Shaping an antibody against a head decoration protein

The target is a head decoration protein from Actinomycetes, or possibly one domain of it. The site is made mostly of loops rich in serine, threonine and charged residues, bordered by short pieces of helix and strand.

Target sequence: MTDIGVYETQFQSENLAWDLSSPGVPFTDGGTLDVSLFTQAQHFAKGYIPAGTVLGKKTSTGLLGPYLNTASDGRETAVGILRASVHVIQPNGTQKAKVGCALLKAFAVISVSKLPFTSATAAAGGYIDTAGQADLPTIFFAA

The binder is an antibody Fv. Its starting sequence: VH: QVQLVESGAEVKKPGSSVKVSCKASGGNFSRSTISWVRQAPGRGLEWMGRFLIYNDQPNYAQNFPGRVTITADKSTSTVYMELRSLTSDDTAVYYCARKEKPSMEEVWGQGTMVTVSS VL: AIRMTQSPSTLSASVGDRVTITCRASQTIDDDLAWYQQKPGKAPKLLIYDAEYLASGVPSRFSGSGSGTEFTLTISSLQPDDFATYYCQQYYDPEEHTFGQGTRLEIK

Folding the sequences together gives this model.
């Protein structure tokens, strides 16, 4: 459901430089983000979780959060890459609890250097590492 | 079948070090996390740290500042825990435990008794 | 570090009794809690992960519940094999996975 009200209009473009895939080739799937698993300062300082965020699934809920190899709740296994940015802070300042999303699961070609997060910028996860690449064997990670 | 086998019992003097091995078999060693947990006689379980094999990185409990080193040898599928500057308070059984993602299940070693006495 | 406190420290019960052991965290740990059973001279055995899910081979008389800061382990009808020490462990903190101090379950 989209909220209706008076808002300032803001235009922004997706940064999809990390996606080197041929159009129409990658397999995508739907999922639900649990926004409480993300950190505002690290993951959505601008009000959205950016496309290219690496996702893991919390086993107890089946909901998606940032992939983090040091997690122990199921998010230590990468399950896909966020296909499009997801707004999680509404124009009136409220944070959504859960948000639907699409994720790349297979047959994608990804530029690692152009992904939105690194271990230095997002210690709480959402970046790719060699363990996460091994979790996604049907995705090609270009050096 | 996934198994963990620890090295044999050790008797050590105060001030020395001990290095306990934990050899893994079965499963995918690289996808595993090996944790170390100790238990003094008649006492509870104490988490010491863990090693993430794929990332070649340990994490250590705050109660062992600078005293614990955990390493792995991928060629032998073996994880080592070294505890330095031993005191009699370090007398305990030392367990290793293995979790292999994506499973939430764990496999435990048999435990290694380390006795520290003068 | 997140402190885990179990109660009671010791519990006496008879075969067939229903027992409940509690574990409290010093801060929220969501549902990132495991329960372990340990018998003398043996390694701990995982019973429950993620607060409520039974590990492989664990009898259905064991159940777990809770989230946030308070968690319970329940054994619906004690069997002789269930007299042991029980530990909770949090793994919410990716850098330190603390245990509770333990609850010893004894024959009354």
């Amino acid at each position: 459901m989209t909220d209706i009200g008076v808002y300032e209009t803001q235009f922004q473009s997706e940064n999809l430089a990390w996606d080197l895939s041929s159009p129409g080739v990658p397999f995508t799937d739907g999922g639900t983000l649990d926004v409480s698993l993300f950190t505002q300062a690290q993951h959505f300082a601008k009000g959205y979780i950016p496309a290219g965020t690496v996702l893991g699934k919390k086993t107890s809920t089946g909901l998606l959060g940032p992939y983090l190899n040091t997690a122990s709740d199921g998010r230590e296994t990468a399950v896909g890459i966020l296909r499009a940015s997801v707004h999680v802070i509404q124009p009136n300042g409220t944070q959504k609890a859960k948000v639907g999303c699409a994720l790349l699961k297979a047959f994608a070609v990804i530029s690692v250097s152009k992904l939105p997060f690194t271990s230095a910028t997002a210690a709480a996860g959402g970046y790719i590492d060699t363990a996460g690449q091994a979790d996604l064997p049907t995705i090609f990670f270009a050096a | 079948q996934v198994q963990l086998v620890e090295s044999g019992a050790e008797v050590k003097k105060p001030g020395s070090s001990v290095k306990v091995s934990c050899k893994a078999s079965g499963g995918n060693f690289s996808r595993s996390t090996i944790s170390w947990v100790r238990q003094a006689p008649g006492r509870g379980l104490e988490w010491m740290g863990r090693f993430l094999i794929y990332n070649d990185q340990p994490n250590y409990a705050q109660n062992f500042p600078g005293r614990v080193t955990i390493t792995a040898d991928k060629s032998t599928s073996t994880v080592y825990m070294e505890l330095r500057s031993l005191t009699s308070d370090d007398t305990a059984v030392y367990y290793c435990a293995r979790k292999e993602k994506p499973s939430m299940e764990e496999v435990w070693g048999q435990g290694t008794m380390v006795t520290v006495s003068s | 570090a997140i402190r885990m406190t179990q109660s009671p420290s010791t519990l006496s019960a008879s075969v067939g009794d229903r027992v409940t052991i509690t574990c409290r965290a010093s801060q929220t740990i969501d549902d990132d809690l495991a329960w372990y059973q340990q018998k003398p001279g043996k390694a701990p055995k995982l019973l429950i992960y993620d607060a409520e899910y039974l590990a492989s081979g664990v009898p259905s008389r064991f159940s777990g519940s809770g989230s946030g800061t308070e968690f319970t382990l329940t054994i619906s009808s004690l069997q002789p094999d269930d007299f042991a020490t029980y530990y909770c462990q949090q793994y919410y903190d990716p850098e330190e996975h603390t245990f509770g101090q333990g609850t010893r379950l004894e024959i009354k």

Binder residues carry the label VH or VL and are numbered sequentially along each chain; unlabelled residues belong to the target. All structures and binding outcomes here are computed by a model, not measured. Each step is made on the running best and compared with it.

Step 1. VL Asp50, in CDR-L2, hydrogen bonds to Thr59 and rests against Ser60. What follows from VL Asp50 to Phe?

Prediction: The variant is more likely to bind, by the model, and becomes the running best. The ring lies across Thr59, Ser60 and Asp73, while VH Pro102 leaves Thr77 and VL Tyr53 stops packing against Ser60. Broader coverage, with less negative charge near Asp73, probably outweighs the lost hydrogen bond.

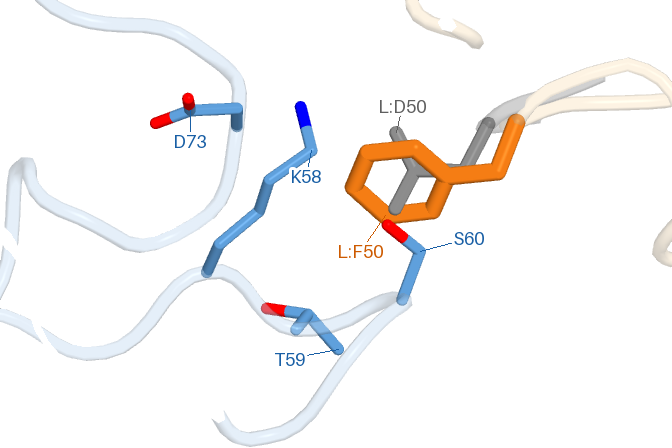
VL Asp50 to Phe, with the old side chain gray, the new one orange, and target residues Lys58, Thr59, Ser60 and Asp73 blue. Only one of the repeated predictions is pictured each time, with dashes for its possible hydrogen bonds; the description keeps to bonds found in a majority of the models.

Step 2. VL Asp32, in CDR-L1, forms a salt bridge with Lys58 but sits near the like-charged Asp73. How does VL Asp32 to Tyr fare?

Prediction: It is strongly disfavored by the calculation, which finds no reliable binding arrangement. In this setting, losing the salt bridge or adding a ring near VL Phe50 may cost more than relieving the repulsion gains.

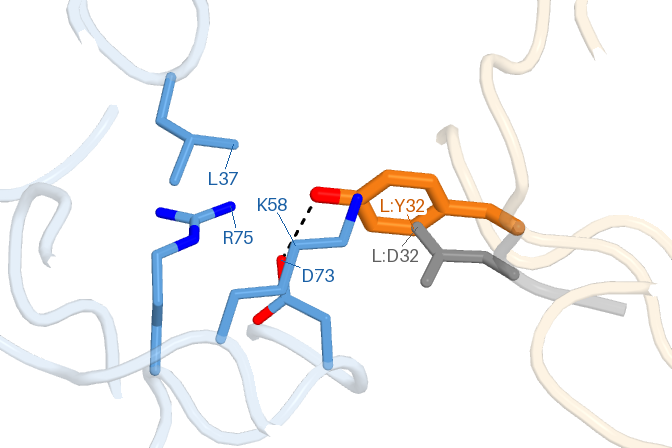
VL Asp32 to Tyr near Lys58, Asp73 and Arg75.

Step 3. VH Tyr54, in CDR-H2, lies against Thr130, Ala131 and Ala134. What does VH Tyr54 to Phe do?

Prediction: The model sees little difference, and Tyr stays. Phe covers the same residues, suggesting that the hydroxyl adds little on this small, largely nonpolar patch.

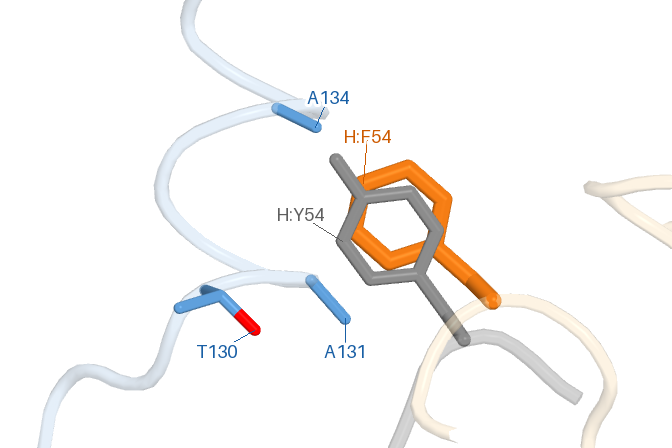
VH Tyr54 to Phe beside Thr130, Ala131 and Ala134.

Step 4. VH Lys101, in CDR-H3, pairs with Asp135, lies along Glu76, and hydrogen bonds to Asn69 and the Glu76 backbone. What about VH Lys101 to Thr?

Prediction: The variant is far less likely to bind, by the model, and has no dependable placement. Short, neutral Thr presumably can neither reach these partners nor balance their negative charge.

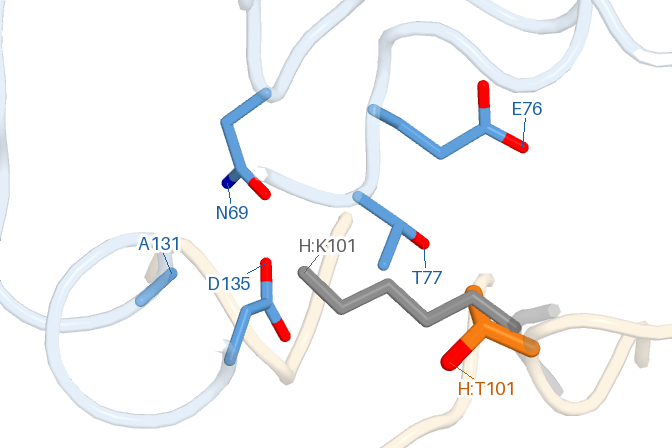
VH Lys101 to Thr, laid onto the earlier design's pose, with Asn69, Glu76 and Asp135.

Step 5. VL His97, in CDR-L3, only grazes Ser72. How is VL His97 to Tyr judged?

Prediction: The calculation disfavors it, so His remains. Tyr gains a hydrogen bond to Ser72, which leaves the decline unexplained by the contacts.

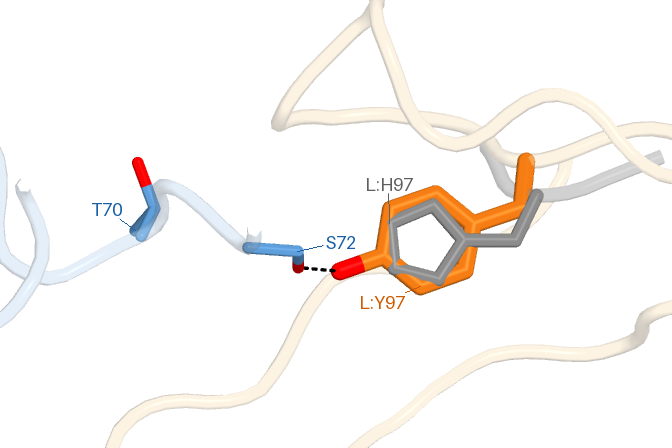
VL His97 to Tyr near Thr70 and Ser72.

Step 6. VL Phe50 covers Thr59, Ser60 and Asp73. What happens with VL Phe50 to Leu?

Prediction: Binding becomes much less likely, by the model, and Phe is kept. Leu touches Thr59 and Asp73 but misses Ser60, where VL Tyr53 packs again. Hydrophobicity alone seems insufficient, since Leu offers neither the flat face of Phe nor the hydrogen bonding of Asp.

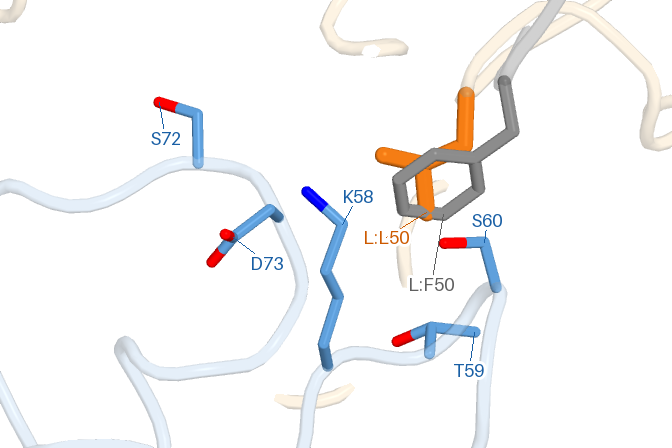
VL Phe50 to Leu among Thr59, Ser60 and Asp73.

Step 7. VL Asp31, in CDR-L1, makes a salt bridge with Lys58 and a hydrogen bond to Ser60. What comes of VL Asp31 to His?

Prediction: The calculation heavily disfavors the substitution and cannot place the antibody with confidence. His can form hydrogen bonds, but it lacks the negative charge that Lys58 probably calls for.

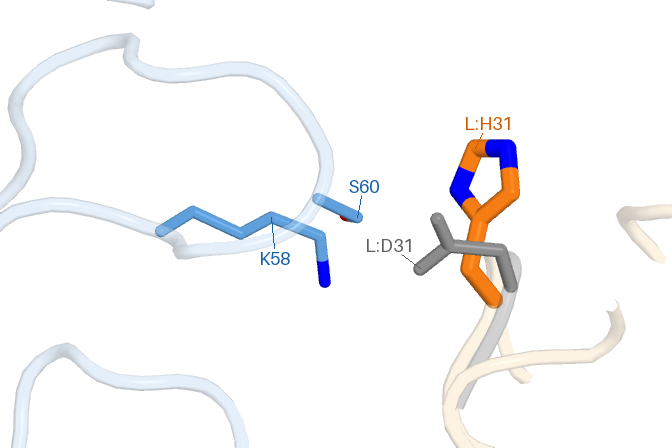
VL Asp31 to His, laid onto the earlier design's pose, with Lys58 and Ser60.

Step 8. VH Tyr54 rests on the patch around Ala131, and VH Lys101 engages Asn69, Glu76 and Asp135. How do VH Tyr54 to His and VH Lys101 to Gln fare together?

Prediction: The pair is far less likely to bind, by the model, and no trustworthy complex emerges. Gln is longer than Thr but equally uncharged, so a need for positive charge would fit this result and step 4. The His may also contribute.

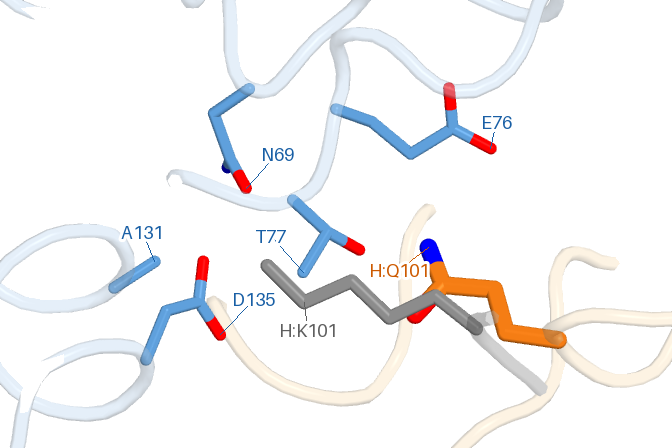
VH Lys101 to Gln near Asn69, Glu76 and Asp135.

Step 9. VL Tyr91, in CDR-L3, sits against Ser72. What is the effect of VL Tyr91 to Phe?

Prediction: The calculation rates the two about equally, and Tyr is retained. Phe touches Asp73 as well as Ser72, and the hydroxyl appears dispensable.

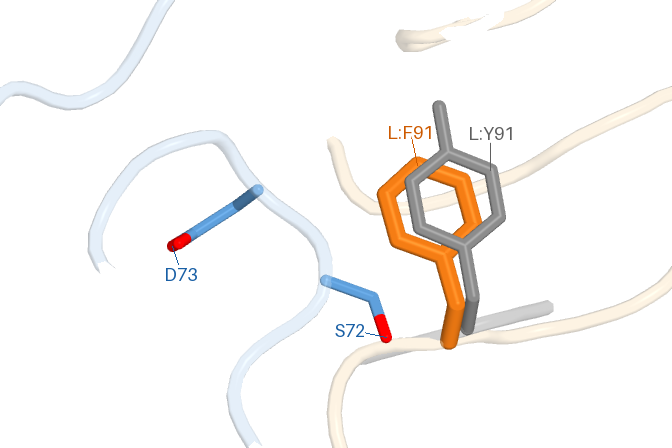
VL Tyr91 to Phe beside Ser72 and Asp73.

Step 10. VL Asp31 still engages Lys58 and Ser60. What about VL Asp31 to Gly?

Prediction: The modelled chance of binding drops sharply, and the antibody's position is uncertain. Since both bulky His and tiny Gly fare badly, the missing carboxylate is a likelier cause than crowding.

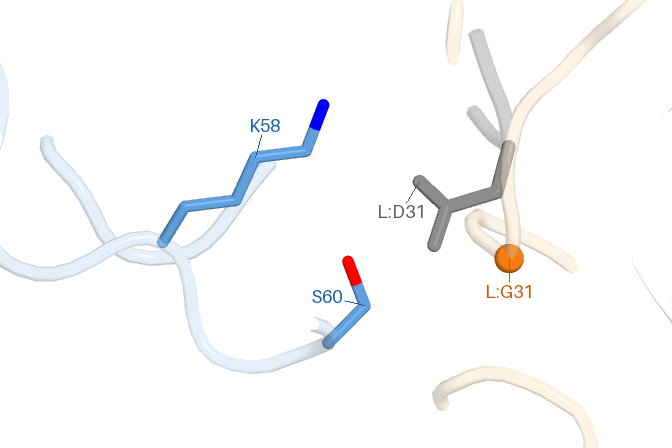
VL Asp31 to Gly near Lys58 and Ser60.

Step 11. VH Asn28, in CDR-H1, has no lasting contact with the target, while VL Pro94, in CDR-L3, leans on Thr70. What follows from VH Asn28 to Asp with VL Pro94 to Asp?

Prediction: The combination is disfavored by the calculation and is set aside. VH Asp28 stays clear of the target and VL Asp94 still leans on Thr70. The contacts offer no explanation, and neither substitution can be singled out.

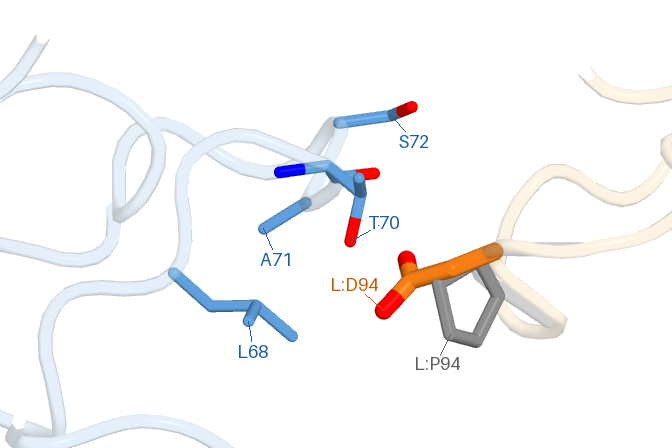
VL Pro94 to Asp near Thr70, Ala71 and Ser72.

Step 12. VL Asp32 pairs with Lys58 near Asp73, VL Phe50 covers Thr59, Ser60 and Asp73, VL Ala55 makes no regular contact, and VL Pro94 meets Thr70. What happens on combining VL Asp32 to Tyr, VL Phe50 to Asp, VL Ala55 to Met and VL Pro94 to Asp?

Prediction: This design is more likely to bind, by the model, and becomes the running best. VL Tyr32 lies against Lys58 and Asp73 and hydrogen bonds to the latter. VL Asp50 hydrogen bonds to Ser60 and VL Asp94 to Thr70, while VL Met55 stays off the target. Elsewhere, VH Pro102 regains Thr77, VH Met104 meets Thr59 and framework VL Tyr49 meets Ser60, though VL Asp31 loses its hydrogen bond to Ser60.

The same VL Tyr32 is strongly disfavored in step 2, so its surroundings matter. VL positions 32 and 50 may work best with one ring and one acid between them, as both rings would seek Asp73. No single substitution can take the credit, however.

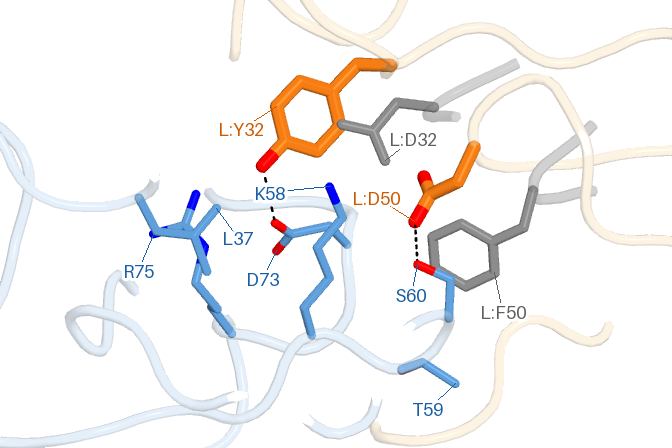
VL Phe50 to Asp and VL Asp32 to Tyr around Lys58, Thr59, Ser60 and Asp73.

Step 13. In CDR-H2, VH Leu52 rests on Asn69 and Thr70, and VH Asn55 hydrogen bonds to Asn69. How do VH Leu52 to Ala and VH Asn55 to Ser fare together?

Prediction: The calculation favors the pair, which is carried into the running best. VH Ala52 has no sustained contact and VH Ser55 just brushes Asn69. VH Tyr54 withdraws from Thr130 and Ala134, and VH Pro102 trades Thr77 for a backbone hydrogen bond to Thr59. Smaller side chains may let the antibody settle differently, but the contacts, mostly losses, do not clearly explain the gain.

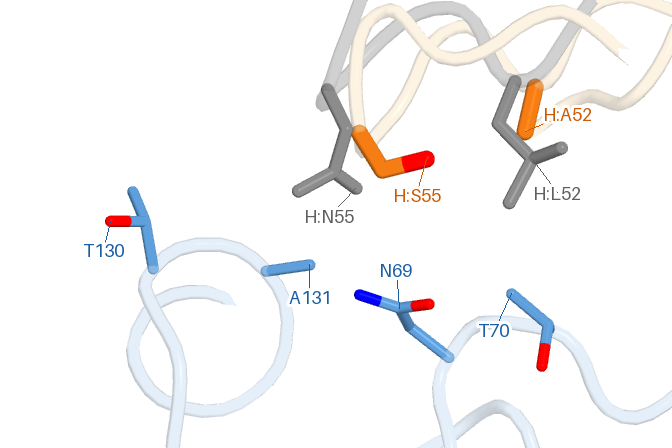
VH Leu52 to Ala and VH Asn55 to Ser near Asn69, Thr70 and Thr130.

Step 14. VH Tyr54 now only skims Asn69, Glu76 and Ala131, while VH Lys99, in CDR-H3, forms a salt bridge with Glu76. What comes of VH Tyr54 to His with VH Lys99 to Val?

Prediction: The variant is much less likely to bind, by the model, and lacks a convincing docked position. The lost salt bridge is a plausible cause. Yet VH His54 also appears in step 8 and is never tested alone, so it may share the blame.

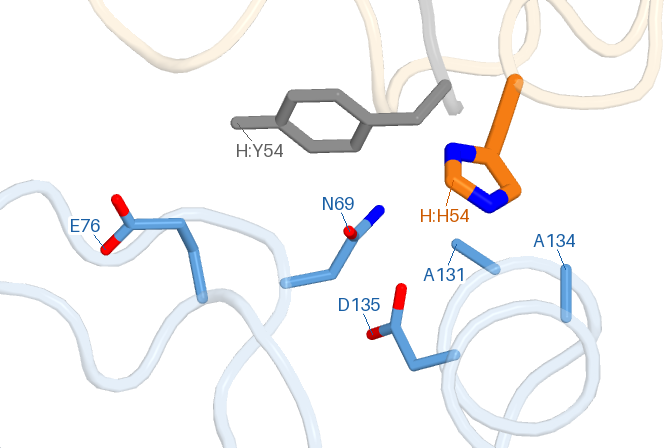
VH Tyr54 to His near Asn69, Glu76 and Ala131.

Step 15. VL Tyr53, in CDR-L2, lies against Ser60. What does VL Tyr53 to Arg do?

Prediction: It is strongly disfavored by the calculation, with no well-defined complex, and Tyr stays. Flexible, charged Arg may be a poor replacement for a flat ring on this neutral loop, with Lys58 nearby.

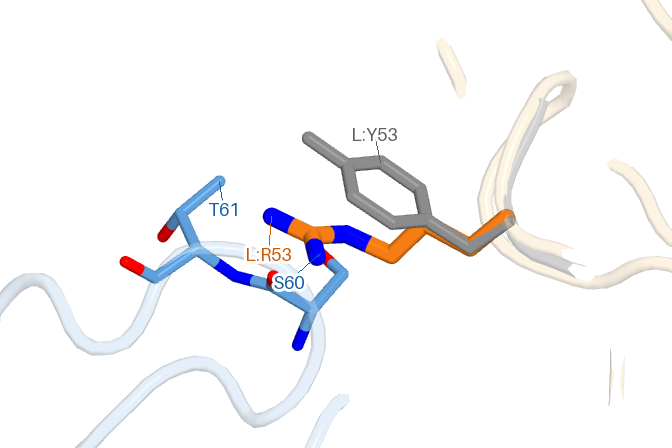
VL Tyr53 to Arg, laid onto the earlier design's pose, with Ser60 and Thr61.

The overall best is the design from step 13, which has a confidently modelled interface and is far more likely to bind, by the model, than the start. It carries VH Leu52 to Ala, VH Asn55 to Ser, VL Asp32 to Tyr, VL Ala55 to Met and VL Pro94 to Asp, with VL position 50 back at its original Asp.

Its sequence: VH: QVQLVESGAEVKKPGSSVKVSCKASGGNFSRSTISWVRQAPGRGLEWMGRFAIYSDQPNYAQNFPGRVTITADKSTSTVYMELRSLTSDDTAVYYCARKEKPSMEEVWGQGTMVTVSS VL: AIRMTQSPSTLSASVGDRVTITCRASQTIDDYLAWYQQKPGKAPKLLIYDAEYLMSGVPSRFSGSGSGTEFTLTISSLQPDDFATYYCQQYYDDEEHTFGQGTRLEIK

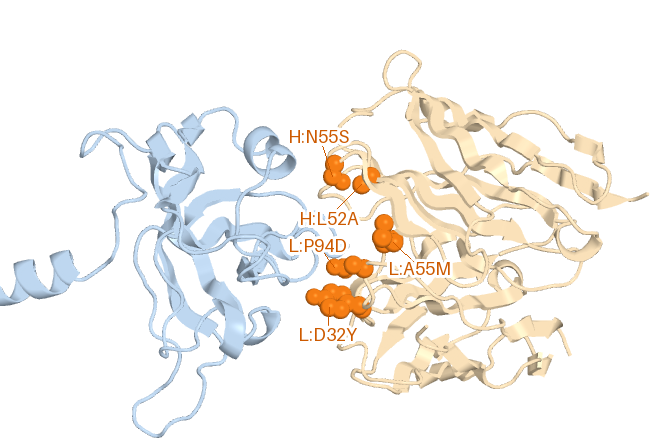
The whole final complex, with the target pale blue, the binder pale orange and the side chains that differ from the start as orange spheres.

For this target, the predictions favor matched charges on both sides of the site. VH Lys101 and VH Lys99 supply long, positive side chains for Glu76 and Asp135, and VL Asp31 supplies an acid for Lys58. VH Arg31 also pairs with Asp135, and VH Arg50 hydrogen bonds to Thr70 and Ser72, though neither is varied.

Along the loops, they favor aromatic rings mixed with short hydrogen-bonding groups: VL Tyr32 at Lys58 and Asp73, VL Asp50 and VL Tyr53 at Ser60, Tyr or Phe at VL position 91 against Ser72, and VL Asp94 at Thr70. VL Tyr32 and VL Asp94 are favored only within the step 12 combination, and small residues at VH positions 52 and 55 are supported only as a pair.

The predictions argue against removing the charge from VL Asp31 or VH Lys101, and probably VH Lys99. They also disfavor VL Tyr32 alongside VL Phe50, and the introduction of VL Leu50, VL Arg53 or VL Tyr97.